The target was a FadR family DNA-binding transcriptional regulator from Streptomycetaceae, or possibly one domain of it. The site was a mostly helical surface where small and hydrophobic side chains lay among charged ones.

Target sequence: MQQLGQMIVAGELGAERPLVPEEIGQRFEVSRTVVRESLRVLEAKGLVSARPNVGTRVRPVGDWNLLDPDIIEWRACGPQREDQRRELFELRWAFEPLAARLAAGHGREDVQQRMVDMVEIMGQAVAHHDAITYARADAELHALLLHAGGNRMLEHLAVIVASALHVSGGQVTGCDRPSEAALGLHARVVEALGAGDGTAAEAAMRALLTVHPEAEHMVPAPREH

Starting minibinder, 63 residues: MYDEEEYVRRLKEAMKLNKDYKEELRRLYESGEGGLTKEDIRRMYREFVNKVWEELDEWMRSQ

Predicted starting complex, target first:
Amino acid sequence: MQQLGQMIVAGELGAERPLVPEEIGQRFEVSRTVVRESLRVLEAKGLVSARPNVGTRVRPVGDWNLLDPDIIEWRACGPQREDQRRELFELRWAFEPLAARLAAGHGREDVQQRMVDMVEIMGQAVAHHDAITYARADAELHALLLHAGGNRMLEHLAVIVASALHVSGGQVTGCDRPSEAALGLHARVVEALGAGDGTAAEAAMRALLTVHPEAEHMVPAPREH
Amino acid sequence: MYDEEEYVRRLKEAMKLNKDYKEELRRLYESGEGGLTKEDIRRMYREFVNKVWEELDEWMRSQ
Repeated sequence: MQQLGQMIVAGELGAERPLVPEEIGQRFEVSRTVVRESLRVLEAKGLVSARPNVGTRVRPVGDWNLLDPDIIEWRACGPQREDQRRELFELRWAFEPLAARLAAGHGREDVQQRMVDMVEIMGQAVAHHDAITYARADAELHALLLHAGGNRMLEHLAVIVASALHVSGGQVTGCDRPSEAALGLHARVVEALGAGDGTAAEAAMRALLTVHPEAEHMVPAPREH
Repeated sequence: MYDEEEYVRRLKEAMKLNKDYKEELRRLYESGEGGLTKEDIRRMYREFVNKVWEELDEWMRSQ
């Protein structure tokens, strides 16, 4: 299923003709039952449609469930990678600063302590040049932030943000790299939350996002520093 | 640019100062001394944290 989905998303299968289950079974050396189940899963994600006498066809990208973690992963590995990176950043730009403001208002000590723990892990990762550990802790921090605000719709977005940051862990983005400047910006978000300062938390989160290259199109040119 | 190792050292010191002060404020609140409200404690923490970060920002600007 994973290789099939990745090839479809990359435009390597089904672009010009319907998918043939027997050919898929032979290509991937899997049973007819496994192929049928894989296609059923891909249909549920919006990638394909199966119709009697027409066959299984790849759907237009507009029909795909683009927030599905599998589709996010497959797009990260193919020609849509840069488009997806921009699209996900634009979503984060819109709601993560709000999530930080809301989180400061809720004062959940257990969630705040977990965020502090993530920043400490990130600090150790910077010291040891451990990009993988840094990326994992960063993703967990952002997911915790979305859980902390008391907005159930934002909580549902936490999985999407975590998935997007996880697949980016092997691909460097400005804020997601182990760097001292990024570490400081994460610490400032978490400490503003601990202070219950929603304005400061929102501003710190926006500053954190602003160091991303994708932010060039989201803000006016800043004063020179 | 600034010295990244010195930045990390100063950052860790700032974070430790803030953590230790938060714990001190927790103990003060639990003691009941001075009749401090939770709002008082949060304001005091916010003021302290802002000063700590401003000192780091000033150092960075001097580099």

Throughout, residues numbered above 100 belong to the target and the rest to the binder. Initially, the binder's first helix lay against Glu180, Leu183, Ala187 and Glu191, while its second reached Arg188 and the Gly194 to Asp197 stretch. Nothing was measured experimentally: all structures and effects on binding were computed. Each trial was compared with the incumbent, the best design so far.

## Trial 1: positions 22 and 42

Our model suggested that Lys22 to Arg with Arg42 to Trp hindered recognition of the target. The original residues had only grazed Gly194 and Ala195, respectively. The variant had no reliable pose, leaving the cause unclear.

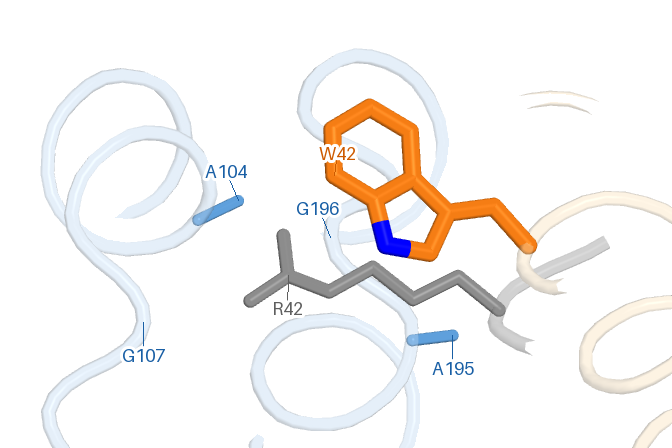
Arg42 to Trp near Ala195 and Gly196, with the old side chain gray, the new one orange and target residues blue. Each close-up shows one of several predicted models, with close polar atoms joined by dashes; only those that persist from model to model count as bonds in the text.

## Trial 2: positions 4 and 17

With Glu4 to Thr and Leu17 to Lys, the binder was predicted to bind less tightly. Glu4 had pressed against the similarly charged Glu180, while Leu17 had made no lasting contact. The variant could not be placed with confidence, and the starting design stayed.

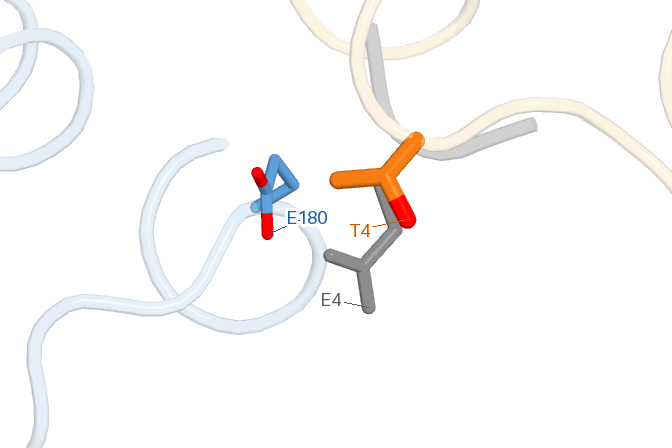
Glu4 to Thr beside Glu180, with the variant overlaid on the earlier pose.

## Trial 3: positions 4 and 50

Glu4 to Thr with Asn50 to Arg greatly improved predicted binding. The small, neutral threonine hydrogen-bonded to Glu180 and packed against Val126, whereas position 50 made no steady contact before or after. Along the first helix, Val8 gained Gly123, Leu11 gained Ala187 and Met15 gained Glu191, although Trp53 lost its hydrogen bond to Glu191. Relief of charge repulsion may have helped, but the same threonine had fared poorly in trial 2, so it could not take sole credit. This variant became the incumbent.

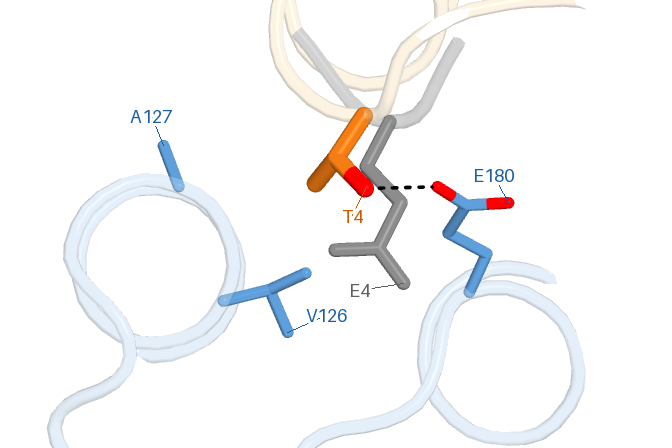
Glu4 to Thr among Val126, Ala127 and Glu180, with the old binder overlaid on the new pose.

## Trial 4: positions 2 and 18

The model suggested that Tyr2 to Lys with Asn18 to Arg severely hindered recognition. Tyr2, in the N-terminal loop, had hydrogen-bonded to Glu180, and Asn18 to Glu191. Although positive charges might seem suited to these glutamates, no dependable pose emerged.

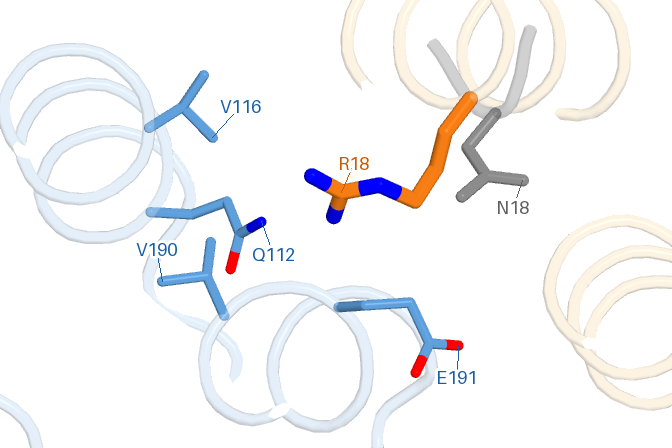
Asn18 to Arg near Val116, Val190 and Glu191.

## Trial 5: positions 2 and 8

With Tyr2 to Arg and Val8 to Tyr, the modelled binder held much less tightly. Arg2 replaced the tyrosine's packing and hydrogen bond with a salt bridge to Glu180, and Arg50 gained one to Asp197. However, Tyr8 exchanged Val126 for Gln124, and Thr4 also lost Val126. The ring may have been too bulky for the surface around Gly123.

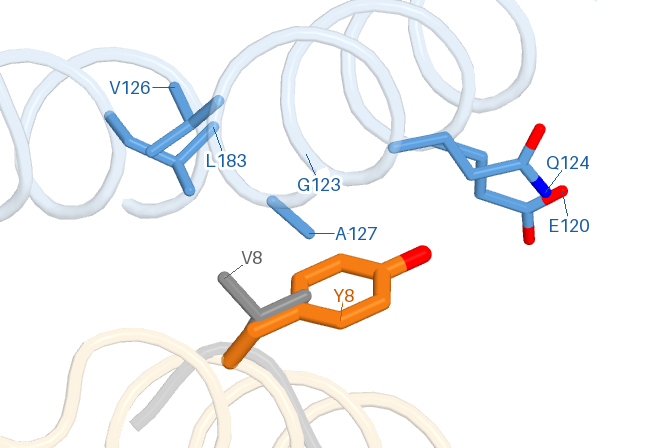
Val8 to Tyr against Gly123, Gln124 and Val126.

## Trial 6: positions 22 and 46

Lys22 to Gly with Arg46 to Met sharply weakened predicted binding. Lys22 had hydrogen-bonded to the backbone of Gly194, and Arg46 to that of Ala195 and Gly196 while resting against Asp197. Both swaps removed positive charge from this end of the site, and the variant's placement was uncertain.

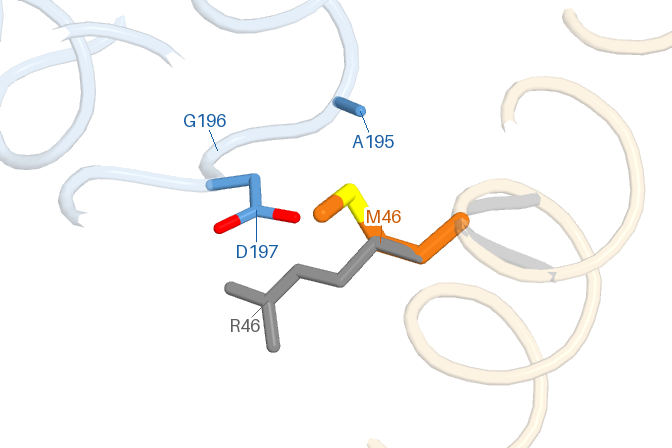
Arg46 to Met near Ala195, Gly196 and Asp197, overlaid on the earlier pose.

## Trial 7: positions 11 and 57

Our model indicated that Leu11 to Tyr with Asp57 to Glu strongly hindered recognition. Leu11 had packed against Leu183 and Ala187, and Asp57 had formed a salt bridge with Arg188. A polar ring or a longer acid could have disturbed these fits, but there was no trustworthy pose to inspect.

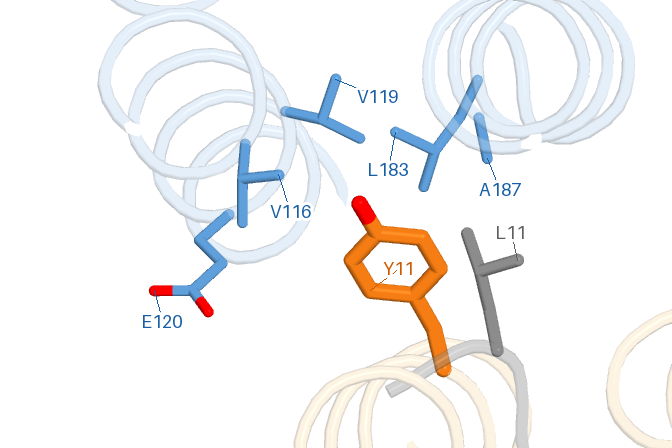
Leu11 to Tyr among Val119, Leu183 and Ala187.

## Trial 8: positions 4 and 18

With Thr4 to Asp and Asn18 to Leu, the binder was expected to bind about as tightly. Asp4 restored a like charge beside Glu180, losing the threonine's hydrogen bond and its Val126 contact. Leu18 packed against Glu191, whose hydrogen bond now came from Tyr45, and Met15 gained Ala187. Gains may have offset losses, but an acid at position 4 was evidently tolerable here. The incumbent stayed.

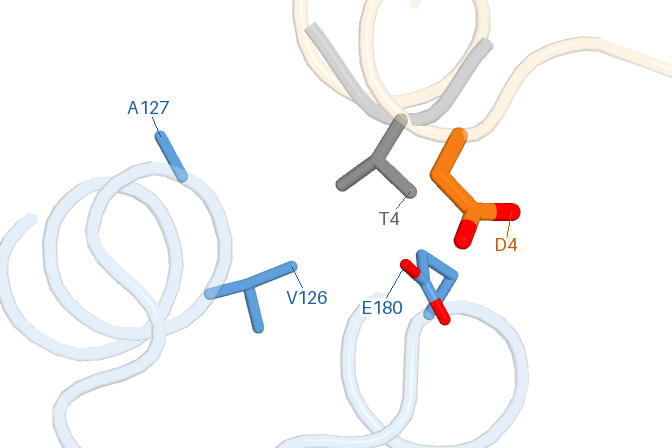
Thr4 to Asp beside Val126, Ala127 and Glu180.

## Trial 9: positions 11 and 46

Leu11 to Ile with Arg46 to Phe greatly weakened computed binding. Isoleucine changed the shape presented to Leu183 and Ala187, while phenylalanine removed the charge beside Asp197. Either could have mattered, and the complex was not reliably modelled.

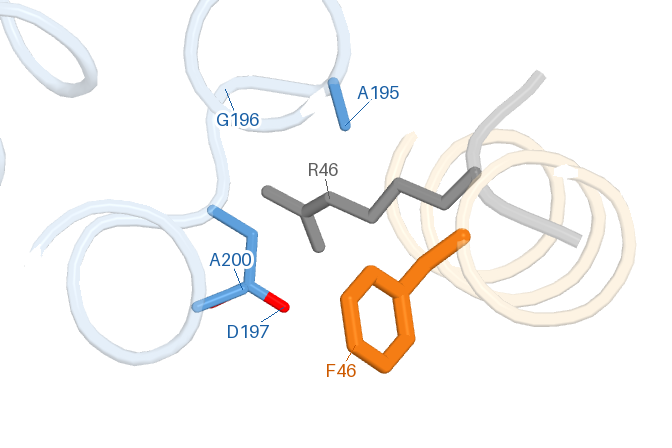
Arg46 to Phe near Ala195, Gly196 and Asp197.

## Trial 10: positions 8 and 53

The model suggested that Val8 to Ile with Trp53 to Asn severely hindered recognition. Ile8 kept Gly123 and Val126 and added Ala127, though Thr4 lost Val126. The tryptophan had covered Ala187, Arg188 and Glu191, whereas the small, polar asparagine reached only Arg188. This lost coverage was a plausible cause.

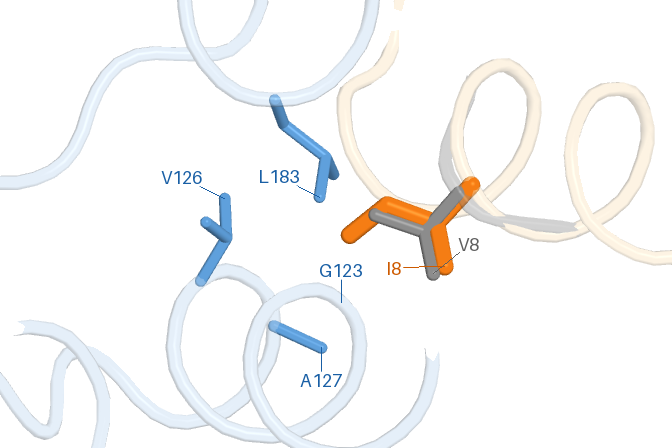
Val8 to Ile against Gly123, Val126 and Ala127.

## Trial 11: positions 5 and 46

With Glu5 to Arg and Arg46 to Ile, the binder was predicted to bind far less tightly. Glu5 had merely brushed Ala127, while Arg46 had engaged the loop carrying Asp197. No convincing pose was found, but a third failure with a hydrophobic residue at position 46 suggested a need for polarity or charge.

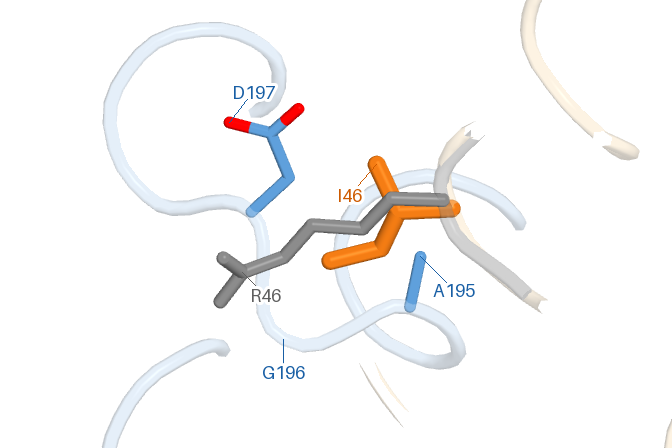
Arg46 to Ile near Ala195, Gly196 and Asp197, overlaid on the earlier pose.

## Trial 12: positions 19 and 53

Lys19 to Arg with Trp53 to Phe improved predicted binding. Arg19 formed a salt bridge with Glu191, where the lysine had made no steady contact. Phe53 preserved the packing on Ala187, Arg188 and Glu191, suggesting that a smaller aromatic ring sufficed. Met15 also gained Val116 and Ala187. Both swaps entered the incumbent.

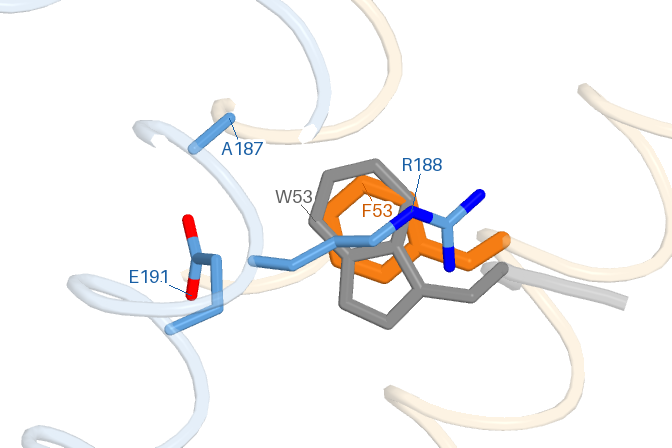
Trp53 to Phe against Ala187, Arg188 and Glu191.

## Trial 13: positions 2 and 7

Our model indicated that Tyr2 to Lys with Tyr7 to His strongly hindered recognition. Both tyrosines had packed against Glu180 and hydrogen-bonded to it, Tyr7 through the target's backbone. Lys2 scarcely reached that residue and His7 kept only the packing, which probably loosened this end of the interface.

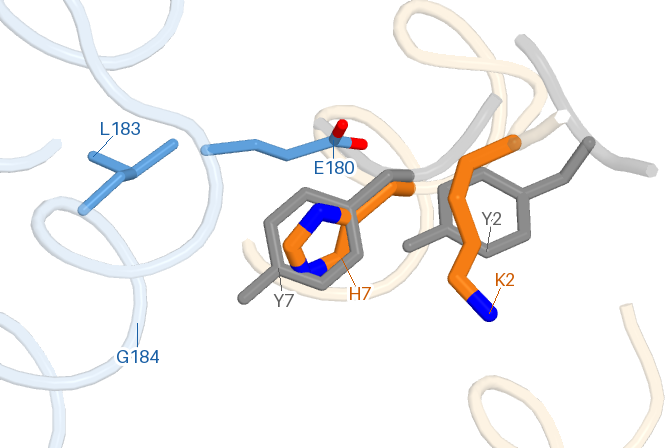
Tyr2 to Lys and Tyr7 to His near Glu180, Leu183 and Gly184.

## Trial 14: positions 2 and 18

With Tyr2 to Phe and Asn18 to Asp, the modelled binder held much less tightly. Phenylalanine lacked the hydroxyl that had bonded to Glu180, and aspartate put a negative charge where Asn18 had bonded to Glu191. Without a credible pose, both explanations remained inferences.

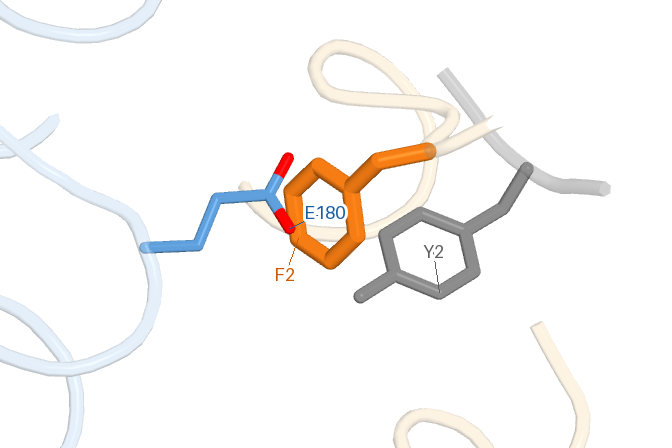
Tyr2 to Phe beside Glu180, overlaid on the earlier pose.

## Trial 15: positions 12 and 46

Lys12 to Met with Arg46 to Lys improved predicted binding. Met12 packed against Glu120, where the lysine had had no stable partner. Lys46 stayed against Asp197 but gave up the backbone hydrogen bonds to Ala195 and Gly196, suggesting that positive charge mattered more there than those bonds. This variant became the incumbent.

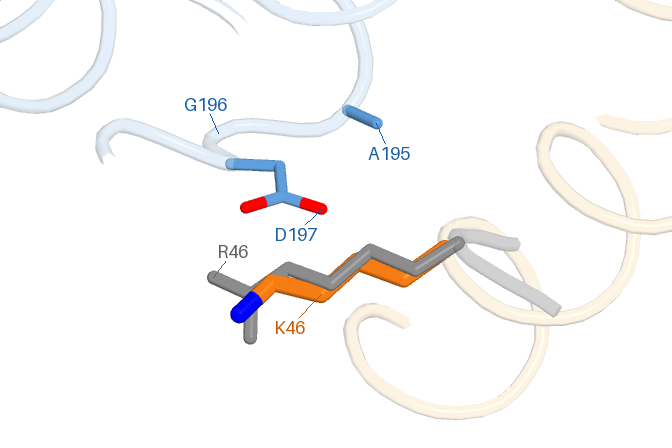
Arg46 to Lys near Ala195, Gly196 and Asp197.

## What the target wanted

The best design came from trial 15 and carried Thr4, Met12, Arg19, Lys46, Arg50 and Phe53. It had a confidently modelled interface and was predicted to bind far better than the start.

Final sequence: MYDTEEYVRRLMEAMKLNRDYKEELRRLYESGEGGLTKEDIRRMYKEFVRKVFEELDEWMRSQ

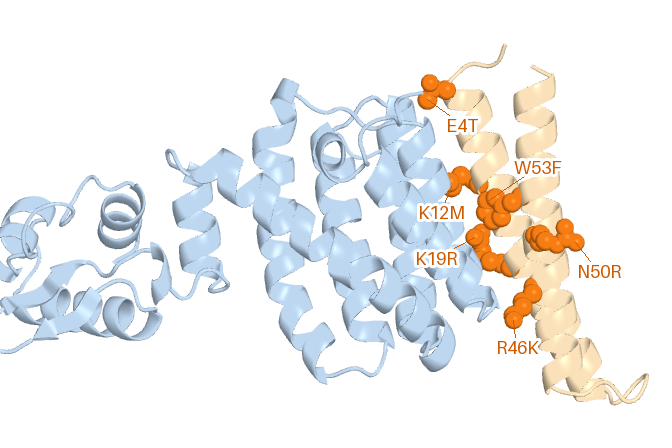
The final complex, with the target pale blue, the binder pale orange and side chains differing from the start as orange spheres.

Because the swaps came in pairs, single-position preferences remained inferences. The predictions favored hydrogen-bond donors around Glu180, namely Tyr2 and Thr4, with Tyr7 packed alongside. They favored an aliphatic face of Val8, Leu11, Met12 and Met15 against the Val116 to Gly123 stretch, Leu183 and Ala187. On the second helix, they favored an aromatic ring at position 53 over Ala187, Arg188 and Glu191, with Tyr45 against Gly194 and Ala195.

Complementary charges completed the final model: Arg19 paired with Glu120 (rather than its earlier partner, Glu191), Lys22 with Glu109 and Asp57 with Arg188, while Lys46 lay against Asp197. Position 18, beside Glu191, appeared to suit a neutral side chain. The predictions argued against replacing Tyr2 or Leu11, enlarging Val8, or placing a charge at position 18, a hydrophobic residue at 46 or a small polar one at 53.